Fitting a minibinder to the C-terminal domain of a Pandoraea antirepressor

The chemical problem at this site was one of mixed character. Across a largely helical surface, methionine, leucine, valine and phenylalanine side chains lay among glutamines, threonines and charged groups. A binder had to cover the greasy parts without leaving polar groups buried and unpaired. The target was the antirepressor protein C-terminal domain-containing protein from Pandoraea faecigallinarum, and the binder was a 76-residue chain with three helices. None of these binders was made or assayed, so all structures and binding effects here are computed.

Target sequence: MRFRERAEQGEAIGPQQTHMLRAFTRLADTTGTLCIRDAANVLVVRPLELTAYLESQGWIYPHGDEWRANQERITSGLLTQREIPVRLEGRGRTQVRISQKGITKLAQAFECLAAA

Starting binder: NNQLSEEILKRFLKFLKDFKEQAKILLKFTKKRVKKLSDKKKKKVEKLVEAFLFQSPSNFKEAALEFLKEFKKAQQ

Backbone model:
């Protein structure tokens, strides 16, 4: 992500660097993300408790009947957002997903709270 | 150019280091949190964590080797 943004901001990229960045992106894509429910299971907390925590810490916000990822949290690599197609009218639903970096930050935060 | 390729390699190596460190933190956290769970629930959590961290290890290895191959080409 950051390499691509820097390249788009004017640094020259040759074909060899393009191939390297493509391979790096493919590697990053093999790392997984979790929806909020699965993240709660991994963190051994109740799903509603995790959702409330994420909202309280500014990771997600409500938008209609869906949760949306805060852009700053997407930019920092903690969350991603996925469009899920719905057959009616082509409108997609969005799903917040939590990256490995995000899960690790949450685990560290919950360990800190438990120690207090 | 070689400077840009080296910068990309540096970020790739940082990604691998961060991935390994994050996995260690999560595994340590999980081991602590599951101690008081039933054996059934413990296995479920451990299975989810393992699947999350180690999705298709061969695809990960292949992608990492592809990156290193492209880096070697860029150094020629």
């Amino acid at each position: 992500m950051r390499f691509r943004e820097r390249a788009e901001q004017g640094e020259a990229i040759g074909p060899q660097q393009t191939h390297m960045l493509r391979a790096f992106t493919r590697l990053a894509d093999t790392t997984g993300t979790l929806c909020i429910r699965d993240a709660a299971n991994v963190l051994v907390v109740r799903p509603l408790e995790l959702t409330a925590y994420l909202e309280s810490q500014g990771w997600i916000y409500p938008h209609g009947d869906e949760w949306r990822a805060n852009q700053e949290r997407i930019t920092s690599g903690l969350l991603t957002q996925r469009e899920i197609p719905v057959r009616l009218e082509g409108r997609g639903r969005t799903q917040v997903r939590i990256s490995q970096k995000g899960i690790t930050k949450l685990a560290q935060a919950f360990e800190c709270l438990a120690a207090a | 150019n070689n400077q840009l390729s080296e910068e990309i390699l540096k970020r790739f190596l940082k990604f691998l280091k961060d991935f390994k460190e994050q996995a260690k933190i999560l595994l340590k956290f999980t081991k602590k949190r599951v101690k008081k769970l039933s054996d059934k629930k413990k296995k479920k959590v451990e299975k989810l964590v393992e699947a999350f961290l180690f999705q298709s290890p061969s695809n990960f290895k292949e992608a990492a080797l592809e990156f290193l191959k492209e880096f070697k080409k860029a150094q020629q």

The first step made four replacements in the binder: E7M, R11Q, E66R and E70N. E7 and E66 had formed salt bridges with target R6 and R26, R11 had rested on target F3 close to the like charge of R2, and E70 had touched target H19 and M20. The set was predicted to stabilize the complex and became the working design. Both salt bridges disappeared, but M7 lay against target F3 and R6, Q11 kept F3, and N70 hydrogen-bonded to the backbone of target H19. Relieved repulsion and extra nonpolar contact may have outweighed the lost ion pairs, though no single replacement could be credited.

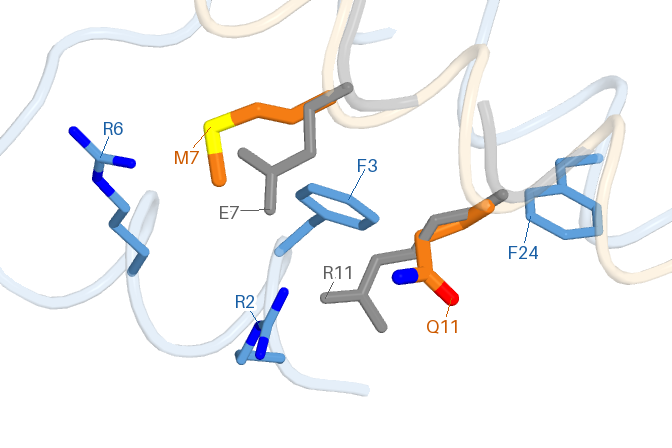
Binder R11Q and E7M with target R2, F3, R6 and F24; in the close-ups, old side chains are gray, new ones orange and target residues blue. Here and below, any dashes link polar atoms that lie close in one sampled model; only those that persist from model to model count as bonds in the text.

Next came N1S and I8L. Binder N1 had made a backbone hydrogen bond to target Q17, while I8 had sat among target F3, Q17, M20 and L21. The pair came out ahead in the prediction and was carried forward. S1 preserved the bond, L8 kept all but F3, and binder L4 regained target I13, while N70 lost its hydrogen bond. Leucine's greater helix propensity may have helped, since the contacts showed no obvious advantage.

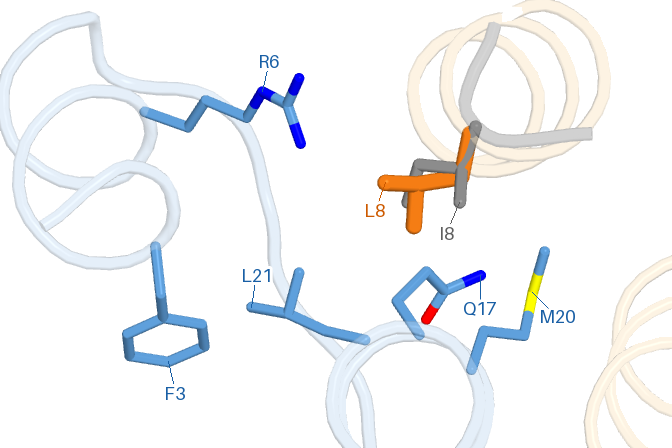
Binder I8L with target F3, R6, Q17, M20 and L21.

The third step combined S5T, Q11E, F19W and K73Q. Binder S5 had hydrogen-bonded to target Q17 and touched M20, and Q11 and K73 had by then settled against target F24 and Q16. Binder F19 had covered target T31 and Q100, with a backbone hydrogen bond to the latter. The combination was computed to be unfavorable and was dropped. T5 and E11 kept their partners, and W19 traded its packing against target Q100 for another hydrogen bond. Q73 only grazed target Q16, and S1 lost its bond. Looser packing or a carboxylate beside an aromatic ring could have been the cost.

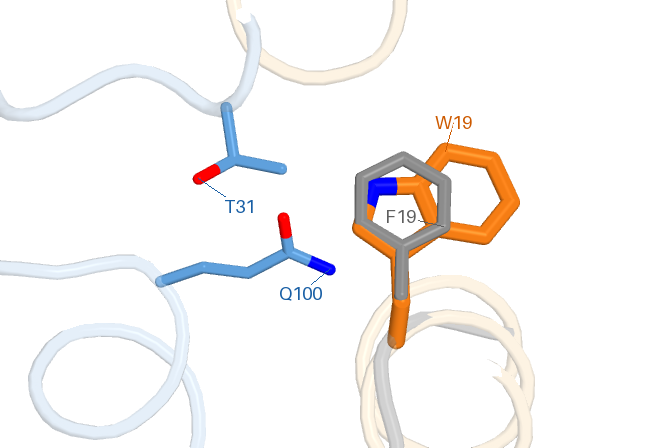
Binder F19W with target T31 and Q100.

V49A and N70E changed binder residues that had touched target V42 and H19, respectively. Together they were predicted to destabilize the complex severely, and no reliable binding arrangement emerged. Glutamate had occupied position 70 in the starting design, which made the shrinking of V49 the more natural suspect, though it was never tried alone.

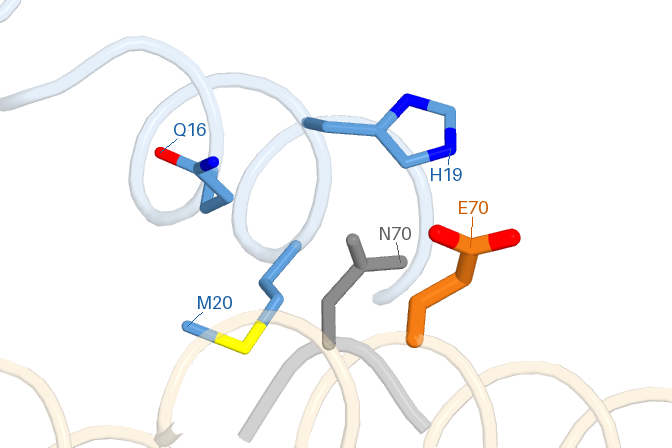
Binder N70E with target Q16, H19 and M20.

In the fifth step, A23Q and L26I replaced a binder alanine that only brushed target Q100 and a leucine that lay on target V42 and I103. This was computed to be favorable, and both joined the working design. Q23 remained marginal and I26 kept only I103, but binder T30 now hydrogen-bonded to the backbone of target V42, and binder L48 reached target D38. Although L4 and V45 each gave up a contact, the reshaped side chain may have let the binder sit better around target V42.

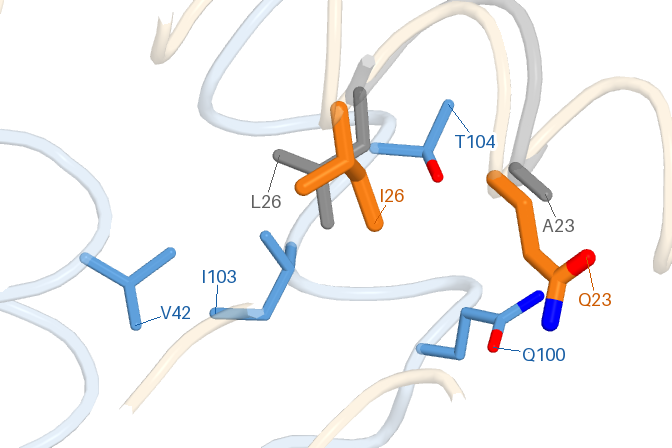
Binder L26I and A23Q with target V42, Q100, I103 and T104.

F15L and Q22E followed. The ring of binder F15 had spanned target F24, L27, A28 and T31, and Q22 had hydrogen-bonded to target Q100 while lying against K101 and T104. The variant came out behind in the prediction. E22 retained the glutamine's contacts, but L15 reached only target F24, and binder S1, L4 and S5 each lost a contact. Leucine was probably too small for this broad patch, although the new charge could also have contributed.

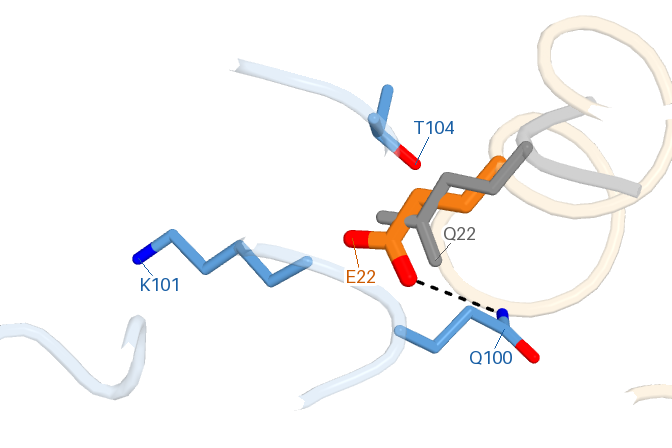
Binder Q22E with target Q100, K101 and T104.

The seventh step paired S5D with F67Y. Binder S5 had engaged target Q17 and M20, and F67 had rested on target M20 and F24. The prediction was unfavorable. The binder shifted, and neither new residue held a lasting contact. Both replacements brought more polar groups toward the greasy target M20, where shedding their water would probably have been costly.

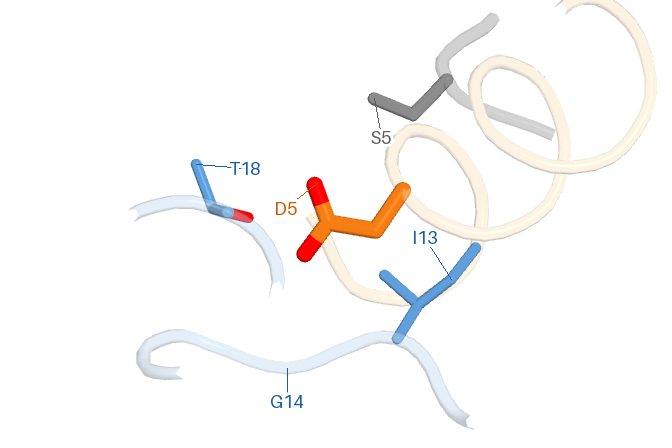
Binder S5D with target I13, G14 and T18, the earlier binder superimposed on the variant's pose.

V45A and A74V altered one binder residue at the fringe of target N41, V42 and V44 and another resting on target Q16. They were predicted to destabilize the complex. A45 merely skimmed target N41 and V74 still touched Q16, so the contacts explained little. Valine's poorer fit in a helix was one possibility.

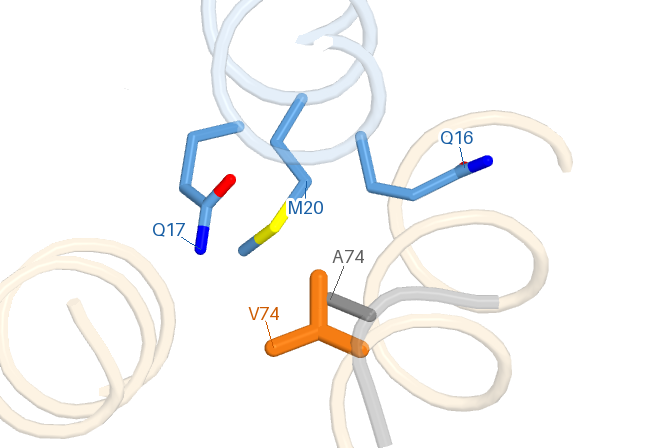
Binder A74V with target Q16, Q17 and M20.

The ninth step introduced I25T and F52V. Binder I25 had lain on target T104 and Q108, while F52 had nestled among target G32, T33, L34, Q100 and I103. This pair came out far behind in the prediction, with no dependable placement of the binder. Valine could hardly have filled the ring's space, and threonine offered less nonpolar surface than isoleucine, so two neighboring patches probably suffered at once.

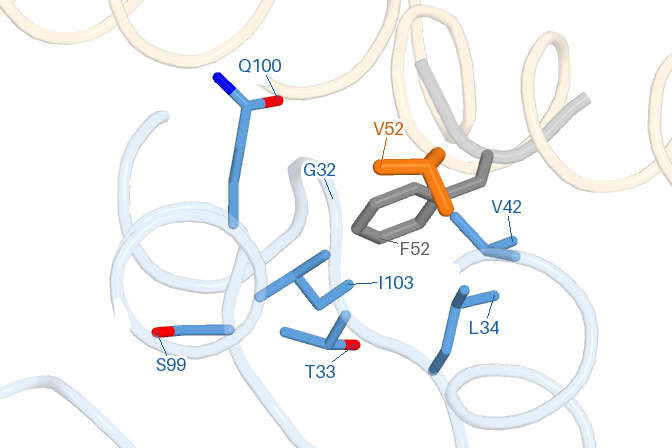
Binder F52V with target G32, T33, L34, V42, S99, Q100 and I103.

Q55H and N70Y put rings in place of binder amides that had touched target G32 and H19. The result was computed to be strongly unfavorable. Neither ring found a steady partner, and the binder moved, losing contacts from L4, S5 and M7. One or both rings may have been awkward to accommodate in the original arrangement.

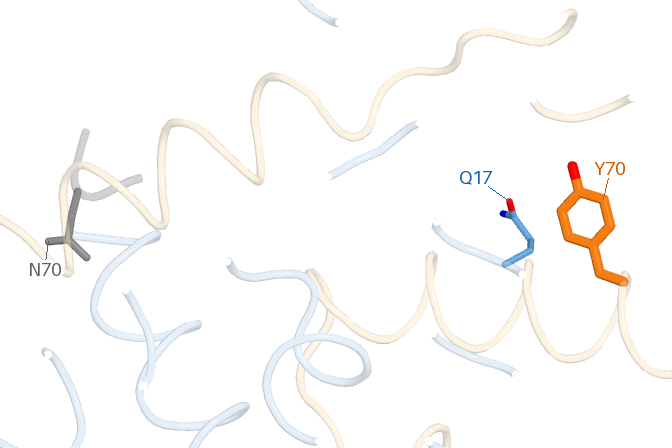
Binder N70Y with target Q17, the earlier binder superimposed on the variant's pose.

The eleventh step made L4Q and K32N. Binder L4 had leaned on target F3 and E11, and K32 had formed a salt bridge with target E111. The variant fell behind the working design in the prediction. Both new residues lost touch with the target, and the binder slid, bringing its F12 and L16 onto target F24. Removing a nonpolar contact at one end of the first helix and an ion pair at the other plausibly loosened its register.

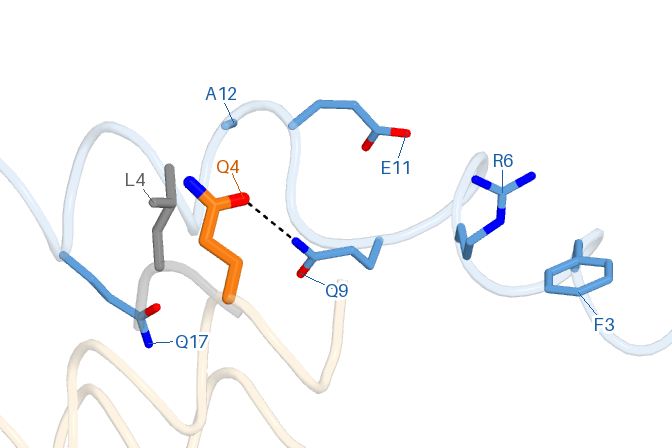
Binder L4Q with target F3, R6, Q9, E11, A12 and Q17.

S1I and Q22L replaced binder residues that had hydrogen-bonded to target Q17 (through the backbone) and Q100. They were predicted to destabilize the complex greatly. I1 made no stable contact. L22 still touched target Q100 and T104 but lost K101 and the hydrogen bond, and binder F19 lost its own backbone bond to Q100. This suggested that target Q100 needed polar partners as well as cover.

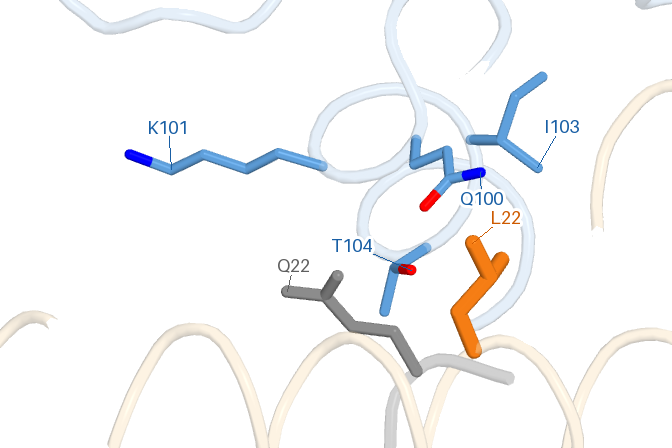
Binder Q22L with target Q100, K101, I103 and T104.

The thirteenth step brought together S1W, L4M, F15L and F52M. Binder S1 and L4 had contacted target Q17, F3 and E11, F15 had covered the target patch from F24 to T31, and F52 had bridged the target's G32 to L34 loop with Q100 and I103. The set was computed to be highly unfavorable. In a displaced pose, W1 was disengaged, M4 touched target I13, L15 touched target F24 and T25, and M52 kept only target G32 and L34. As in the earlier steps at positions 15 and 52, aliphatic chains seemed poor substitutes for flat rings, though the other replacements shared the suspicion.

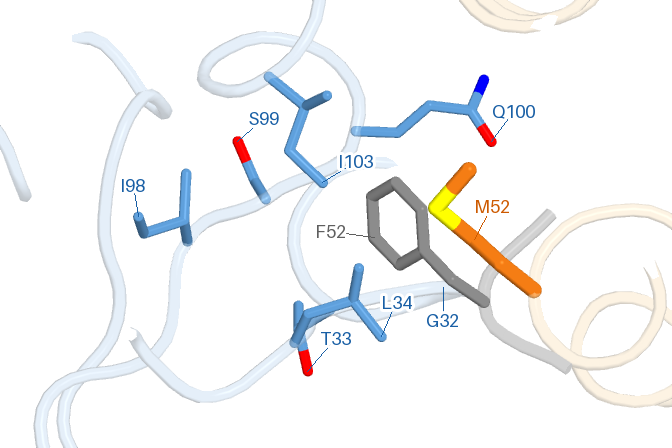
Binder F52M with target G32, T33, L34, I98, S99, Q100 and I103.

L4F, F12L, R33D and L37N came next. Binder L4 had touched target F3 and E11, and F12 had touched target L27. Binder R33 had hydrogen-bonded to the backbone of target L43 and V44 and, like L37, had rested on V44. The prediction put this variant far behind and gave it no trustworthy pose. Aspartate could not have donated arginine's side-chain hydrogen bonds, and asparagine was a poor cover for valine, but the blame could not be apportioned.

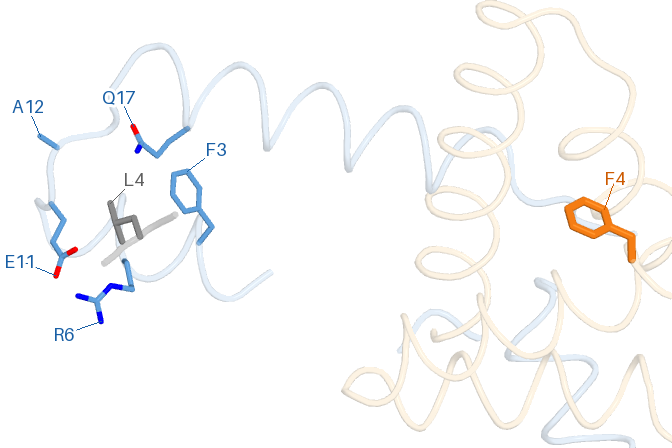
Binder L4F with target F3, R6, E11, A12 and Q17, the variant superimposed on the earlier design's pose.

In the fifteenth step, Q3H and L48F changed a binder glutamine that scarcely reached target E11 and a leucine seated on target D38 and V42. A large destabilization was predicted, and the binder's position was left uncertain. With Q3 so peripheral, crowding by the rigid ring at position 48 was the likelier, though unproven, cause.

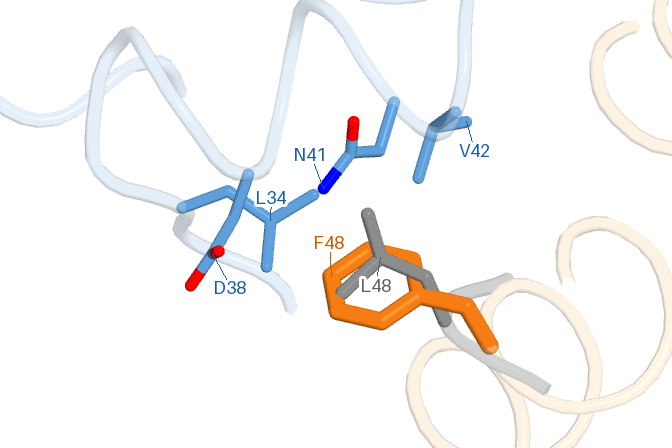
Binder L48F with target L34, D38, N41 and V42.

Q11K and F12W replaced adjacent binder residues that had lain on target F24 and L27. They were computed to be markedly unfavorable. W12 touched both of those residues, but K11 had no steady partner and S1 lost its bond to target Q17. Lysine restored a positive charge where arginine had once sat near target R2, so repulsion may have returned, or the indole may have been too bulky.

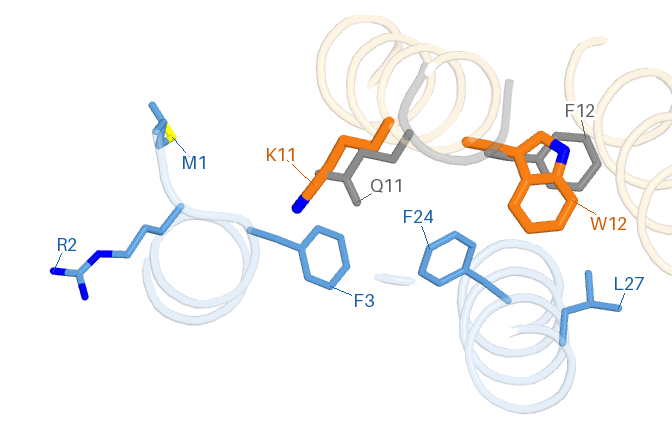
Binder F12W and Q11K with target M1, R2, F3, F24 and L27.

The best design overall was the one from the fifth step, carrying N1S, E7M, I8L, R11Q, A23Q, L26I, E66R and E70N. It came out far ahead of the starting binder in the prediction, with a confidently modelled interface.

Final binder: SNQLSEMLLKQFLKFLKDFKEQQKIILKFTKKRVKKLSDKKKKKVEKLVEAFLFQSPSNFKEAALRFLKNFKKAQQ

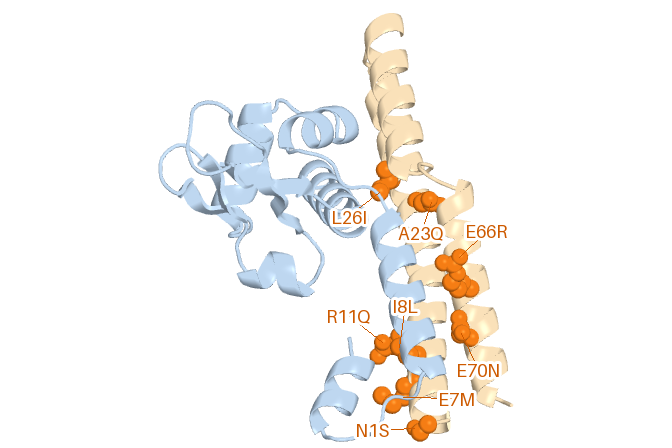
The whole final complex, with the target pale blue, the binder pale orange and side chains that differ from the start as orange spheres.

Because replacements always came in groups, the preferences at individual positions remained inferences. The predictions favored a nonpolar core, with binder F12, F15 and F67 over target M20, F24 and L27, and binder F52 between target L34 and I103. Binder F29, which covered target L43, A107 and F110, was never varied. Around this core they favored medium-sized aliphatic side chains at binder positions 4, 8, 25, 26, 48 and 49, and uncharged residues at 7 and 11 near the target's N-terminal arginines.

The favored polar contacts were binder S1 and S5 with target Q17, binder Q22 with target Q100, binder T30 and R33 with the target backbone from V42 to V44, and binder K32 with target E111. The predictions argued against shrinking the core rings, adding bulk at binder positions 12, 48 or 70, putting a charge at 11, setting an acid or a phenol against target M20, and exchanging hydrogen-bonding residues for purely greasy ones.